User: The target is a bacterial VOC family protein.

Target sequence: MIKGIGHTAYFVRDMERSLSFYCDVLGLEKAFELHNEQDEPWIVYLKISERQFIELFYHGKDGTLQPENAAGYHHLCLEVEDIHQIADHLNKKGWPLDVEPTKGVDHNYQCWATDPDGNRIEFMQLMPDSPHLKGK

Starting minibinder: GLTEREMRGLARRFLAFAERMGKEMEDIESPEAKAEFARLSRKLKRLVAEFFRAKSLSAKRRLIRAARETQVDANVVFVKAKKAQ

All structures and binding outcomes here are computed predictions, untested by experiment.

My claim for the first round: the binder's Asn75→Tyr variant binds better than the starting design. Agree or disagree?

Advisor: Disagree; predicted binding is about equal, so the start remains the running best. In helix 3, Asn75 hydrogen-bonds to the backbone of target Lys93 and Gly94 and touches Trp95. Tyrosine gives up those bonds and lies against target Val25 and Trp95, apparently an even trade.

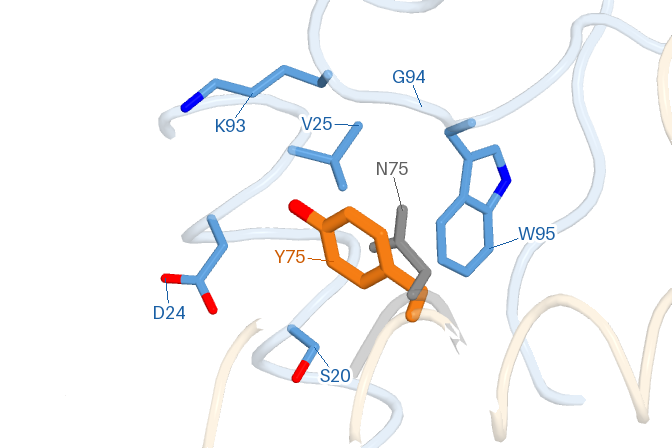
Asn75→Tyr, with the old side chain gray, the new one orange, and target residues including Val25, Gly94 and Trp95 blue. Here and below, any dashes link polar atoms that lie close in one sampled model; some don't hold up in repeat predictions, and the text doesn't count them.

User: Pick the word for binding with Val76→Phe: stronger or weaker?

Advisor: Stronger, as modeled, making this the running best. Both side chains reach from helix 3 to target Glu16 and Arg17, but the ring may cover their hydrocarbon portions more fully. Elsewhere, binder Glu6 and Leu10 gain contact with target Val99 and Asp98 respectively, while binder Glu69 loses its salt bridges.

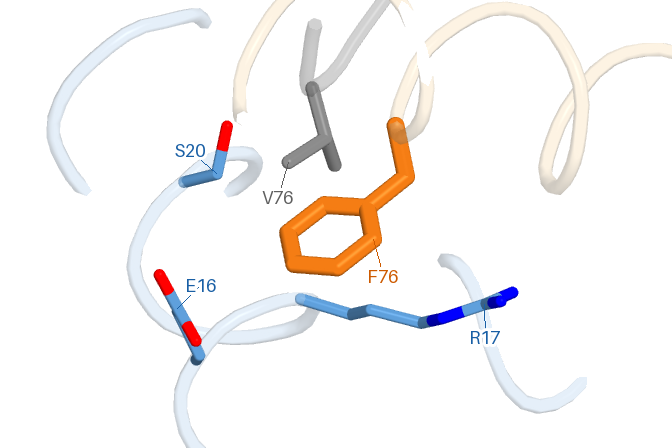
Val76→Phe beside target Glu16, Arg17 and Ser20.

User: Is Glu69→Asp an upgrade over the running best?

Advisor: No, it's a predicted downgrade and is dropped. Glu69, in helix 3, now has no steady partner, whereas the shorter aspartate forms a salt bridge with target Arg13. That gain doesn't explain the decline.

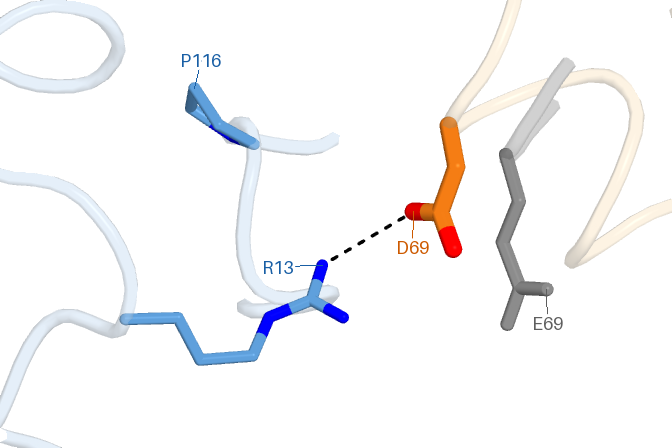
Glu69→Asp with target Arg13 and Pro116.

User: Identify the impact of Gly1→Asn + Val72→Phe on binding strength.

Advisor: Computed binding strength falls sharply, so neither stays. At the binder's tip, Asn1 hydrogen-bonds to target Glu68, as glycine's backbone does. In helix 3, Phe72 keeps valine's contacts with target Trp95 and Pro116 and adds Thr114 and Asp115, but binder Phe17 and Arg68 lose contacts with target Pro96. The ring may be too bulky, though neither edit is isolated.

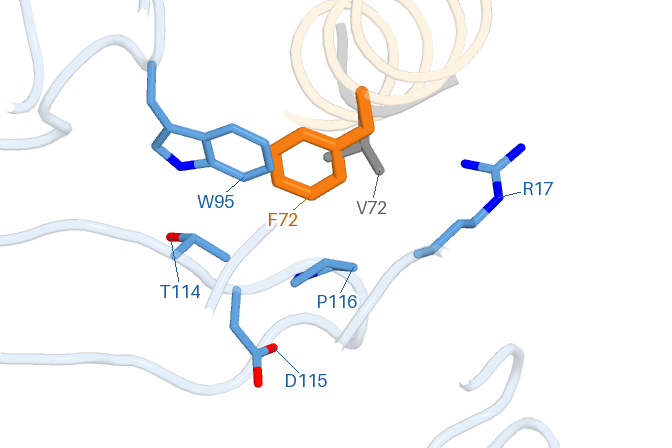
Val72→Phe among target Trp95, Thr114, Asp115 and Pro116.

User: Verdict on Ala16→Glu + Phe76→Val?

Advisor: Strongly detrimental in the prediction, and both are discarded. Binder position 16, in helix 1, has no lasting target contact either way. Valine still meets target Glu16 and Arg17, but with less surface to offer. Undoing the earlier gain plausibly hurts, although the new glutamate may contribute.

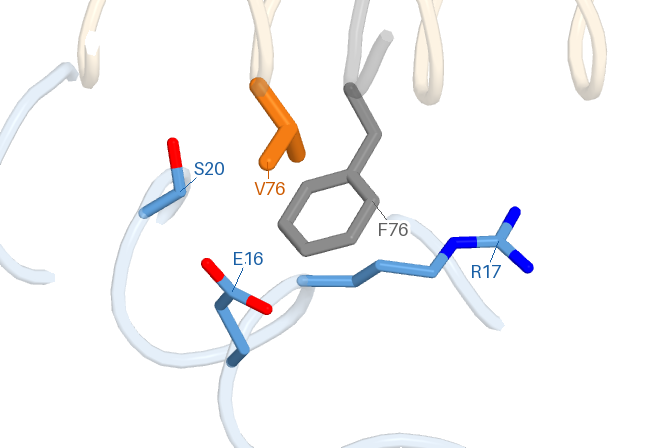
Phe76→Val beside target Glu16, Arg17 and Ser20.

User: Claim: Phe76→Asn binds better than the running best. Agree or disagree?

Advisor: Disagree; it is expected to bind far worse, so Phe76 stays. The small, polar asparagine exchanges packing against target Glu16 and Arg17 for a hydrogen bond to Ser20. The binder shifts, and its Leu2, Glu6 and Leu10 lose their hold on target Asp98 and Val99. The ring may help seat the whole binder.

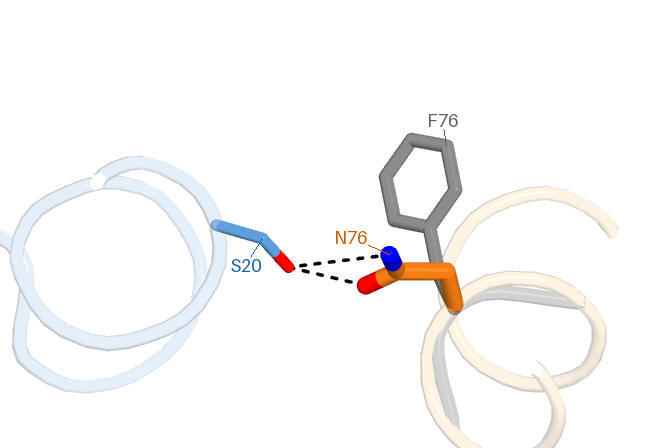
Phe76→Asn near target Ser20, with the old binder overlaid on the new pose.

User: Stronger or weaker with Leu10→Ile?

Advisor: Weaker, by prediction, so leucine stays. Either isomer reaches target Asp98 from helix 1. Despite gains elsewhere, binder Leu2, Glu6 and Arg68 lose contacts along the target's Pro96 to Val99 loop. Isoleucine branches closer to the backbone, which may fit this helix less well.

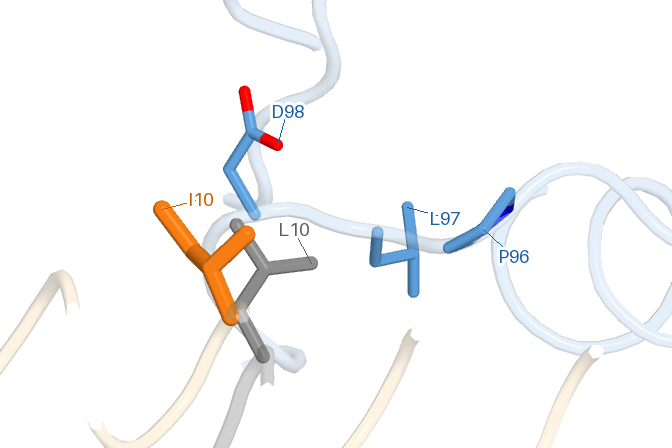
Leu10→Ile with target Pro96, Leu97 and Asp98.

User: Is Gly1→Tyr + Phe76→Gln an upgrade?

Advisor: No, it's a sideways move in the model, and the running best stands. Tyr1 rests against target Glu68 in place of glycine's backbone hydrogen bond. Gln76 keeps contact with target Arg17 but not Glu16. Glutamine may be long enough to partly replace the ring, or Tyr1 may offset a loss.

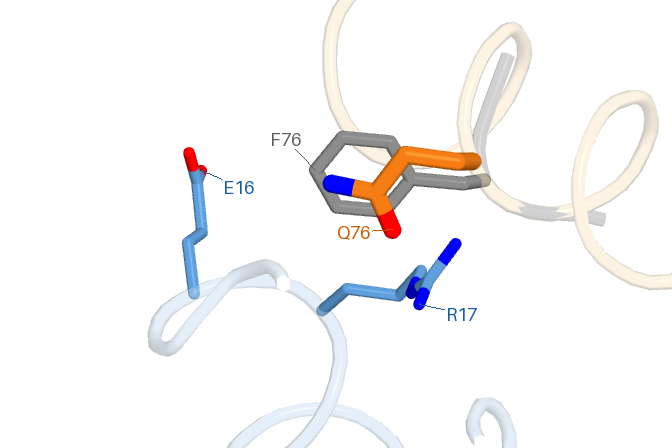
Phe76→Gln beside target Glu16 and Arg17.

User: What does Leu2→Met do to binding strength?

Advisor: Predicted strength decreases, so the edit is dropped. In the binder's opening loop, methionine touches target Asp98 just as leucine does, and binder Arg61 gains a salt bridge with target Glu68. These contacts leave the loss unexplained.

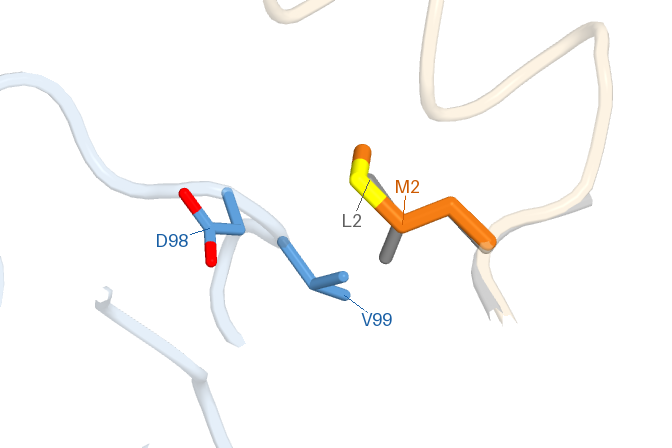
Leu2→Met near target Asp98 and Val99.

User: Verdict on Leu2→Lys?

Advisor: Detrimental, as computed; Leu2 remains. Lysine keeps the contact with target Asp98 and adds a salt bridge to it. However, binder Glu6 leaves target Val99, and binder Arg68 loses its hydrogen bond to target Pro96. Since methionine also falls short, leucine's branched shape may suit this spot better than a long, flexible chain.

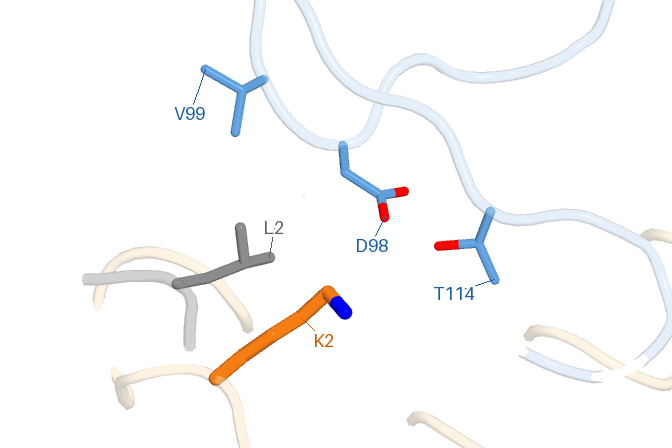
Leu2→Lys with target Asp98, Val99 and Thr114.

User: Claim: Phe14→Leu makes a better binder. Agree or disagree?

Advisor: Disagree; modeled binding is about equal, and Phe14 is retained. Its ring, on helix 1, sits against target Pro96, which leucine only grazes. Close packing from this position therefore seems dispensable.

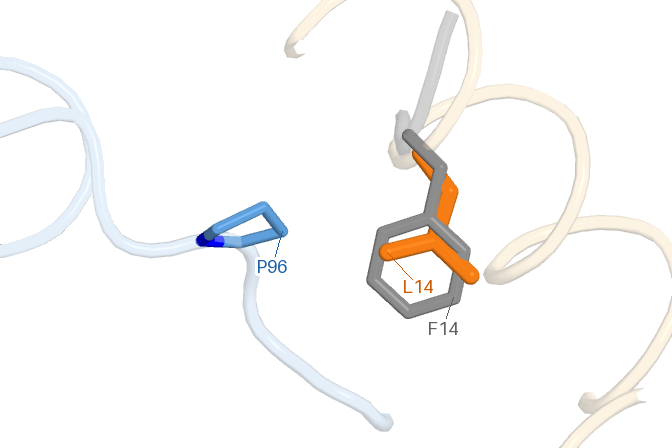
Phe14→Leu next to target Pro96.

User: Pick the word for Gln71→Glu: stronger or weaker?

Advisor: Much weaker in the prediction, so it is rejected. Gln71, in helix 3, lies against target Pro96, while the glutamate variant cannot be placed reliably on the target. The shapes are similar, so the likely problem is negative charge near the target loop's backbone carbonyls.

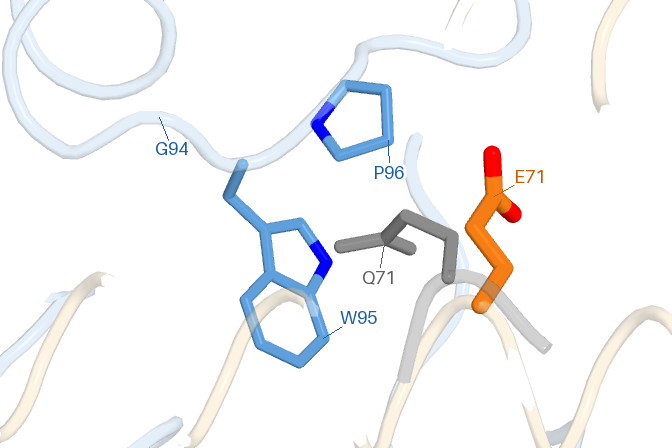
Gln71→Glu with target Gly94, Trp95 and Pro96.

User: Is Gln71→Ile + Phe76→Lys an upgrade?

Advisor: No, it's a large predicted downgrade, and neither carries forward. Ile71 still meets target Pro96, but Lys76 gives up target Glu16 and Arg17 and just brushes Ser20. The binder shifts and loses contacts with target Asp98 and Val99. The resemblance to Phe76→Asn points toward position 76, without clearing isoleucine.

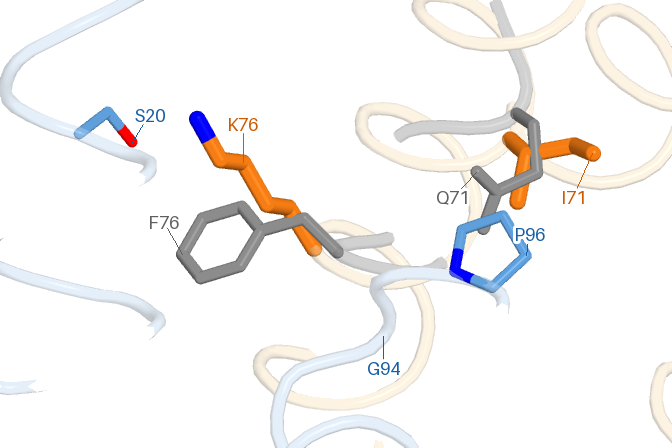
Gln71→Ile + Phe76→Lys near target Ser20, Gly94 and Pro96, with the old binder overlaid on the new pose.

User: Identify the impact of Arg68→Ala on binding strength.

Advisor: Expected strength drops steeply, so arginine stays. From helix 3, Arg68 forms a salt bridge with target Asp98, hydrogen-bonds to the Pro96 backbone and leans on Thr114. Alanine lacks the reach and charge for this, and no dependable binding arrangement emerges, suggesting that Arg68 is an anchor.

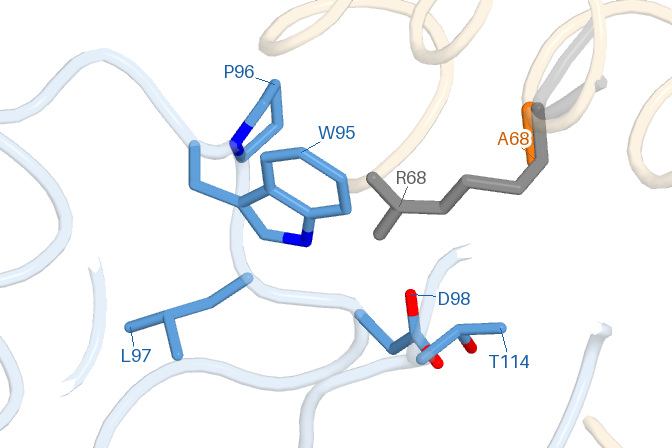
Arg68→Ala overlaid on the earlier pose, near target Pro96, Asp98 and Thr114.

User: Verdict on Phe17→His + Arg68→Asp?

Advisor: Severely detrimental, as modeled; both are dropped. Phe17, in helix 1, touches target Pro96 in the running best, but this variant has no convincing placement. Aspartate would remove the arginine's interactions and could repel target Asp98. Losing Arg68 is already damaging alone, so histidine's effect is unknown.

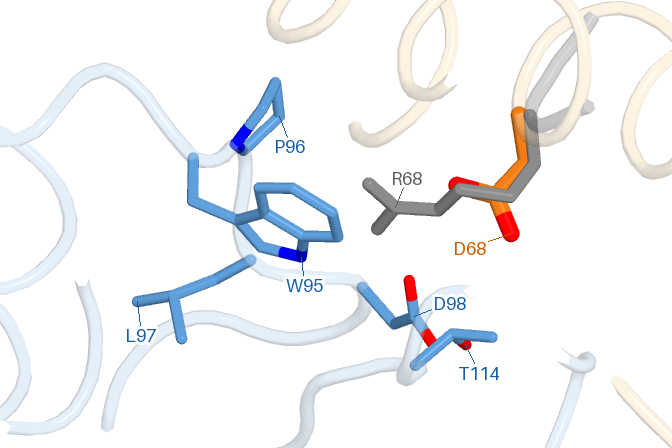
Arg68→Asp overlaid on the earlier pose, near target Pro96, Asp98 and Thr114.

User: Claim: Gln71→Tyr binds better than the running best. Agree or disagree?

Advisor: Agree, it is predicted to bind better and becomes the running best. Tyrosine preserves the contact with target Pro96 and adds a hydrogen bond to the Gly94 backbone. Binder Phe17 also gains target Asn91, Gly94 and Trp95, although binder Arg68 loses its bond to target Pro96. An uncharged ring with a hydroxyl seems well matched to a proline beside exposed backbone.

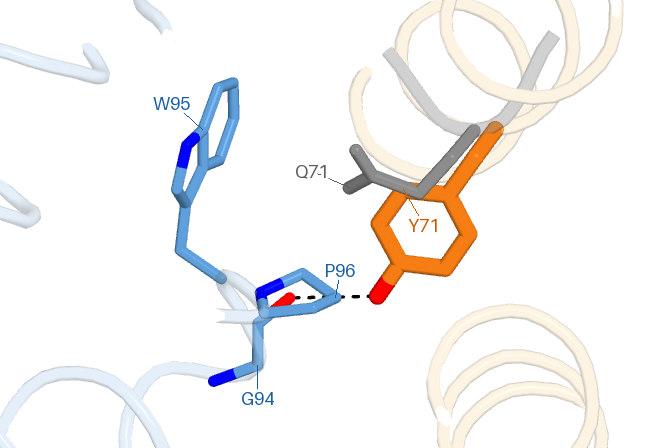
Gln71→Tyr with target Gly94, Trp95 and Pro96.

User: Stronger or weaker with Leu57→Arg + Asn75→Tyr?

Advisor: Stronger, by prediction, and both helix 3 edits join the running best. Leu57 has no steady partner, whereas arginine forms a salt bridge with target Glu68. Tyr75 keeps asparagine's contact with target Trp95 and adds Gly94, while binder Phe76 trades target Glu16 for Ser20 and Trp95. Unlike in the first round, Asn75 has no hydrogen bonds to the target to lose, which may help, but neither edit can take sole credit.

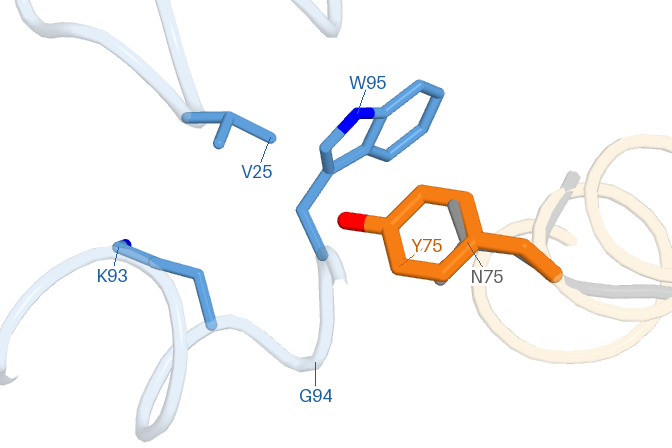
Asn75→Tyr among target Val25, Lys93, Gly94 and Trp95.

User: Is Gly1→Gln + Arg57→Leu an upgrade?

Advisor: No, it's a computed sideways move, leaving the running best unchanged. Gln1 settles against target Glu68, which glycine hardly reaches, while binder positions 57 and 61 lose contact with that glutamate. Either the Arg57 salt bridge matters little or glutamine compensates.

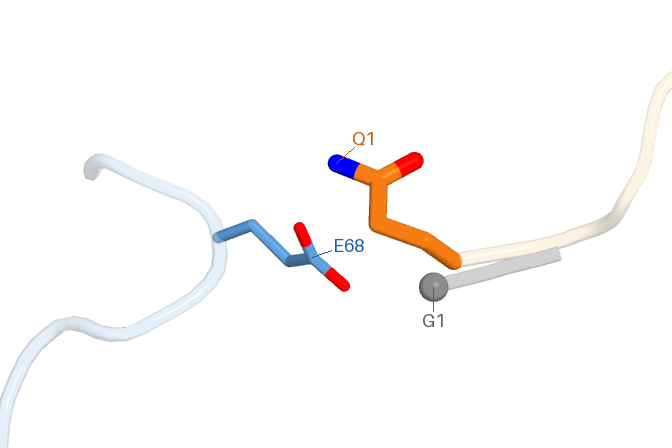
Gly1→Gln beside target Glu68.

User: Which design is best overall?

Advisor: The one carrying Leu57→Arg + Gln71→Tyr + Asn75→Tyr + Val76→Phe. It is predicted to bind far better than the start, with a confidently modeled interface.

Final sequence: GLTEREMRGLARRFLAFAERMGKEMEDIESPEAKAEFARLSRKLKRLVAEFFRAKSRSAKRRLIRAARETYVDAYFVFVKAKKAQ

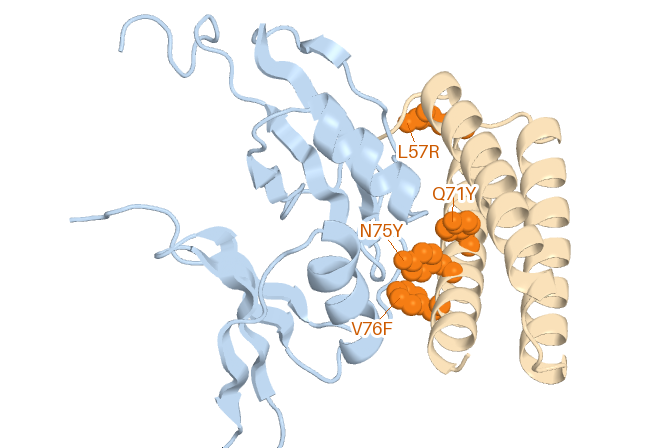
The final complex, with the target pale blue, the binder pale orange, and side chains changed from the start as orange spheres.

User: What does this target want from a binder?

Advisor: The predictions favor gripping the target's Gly94 to Glu100 loop with helices 1 and 3. On the binder, that means arginine at 68 to pair with target Asp98, and tyrosine at 71 to cover target Pro96 and bond to Gly94. Binder Arg13 and Phe17 also engage this loop, though neither is edited alone. Phenylalanine is favored at binder position 76, against target Arg17, Ser20 and Trp95. Binder Tyr75 and Arg57 help when introduced together, and leucine is preferred at 2 and 10.

On the binder, the predictions argue against removing Arg68, putting negative charge at 71, shortening Glu69 or using a small residue at 76, and less certainly against bulk at 72. An added salt bridge alone is no assurance of better predicted binding.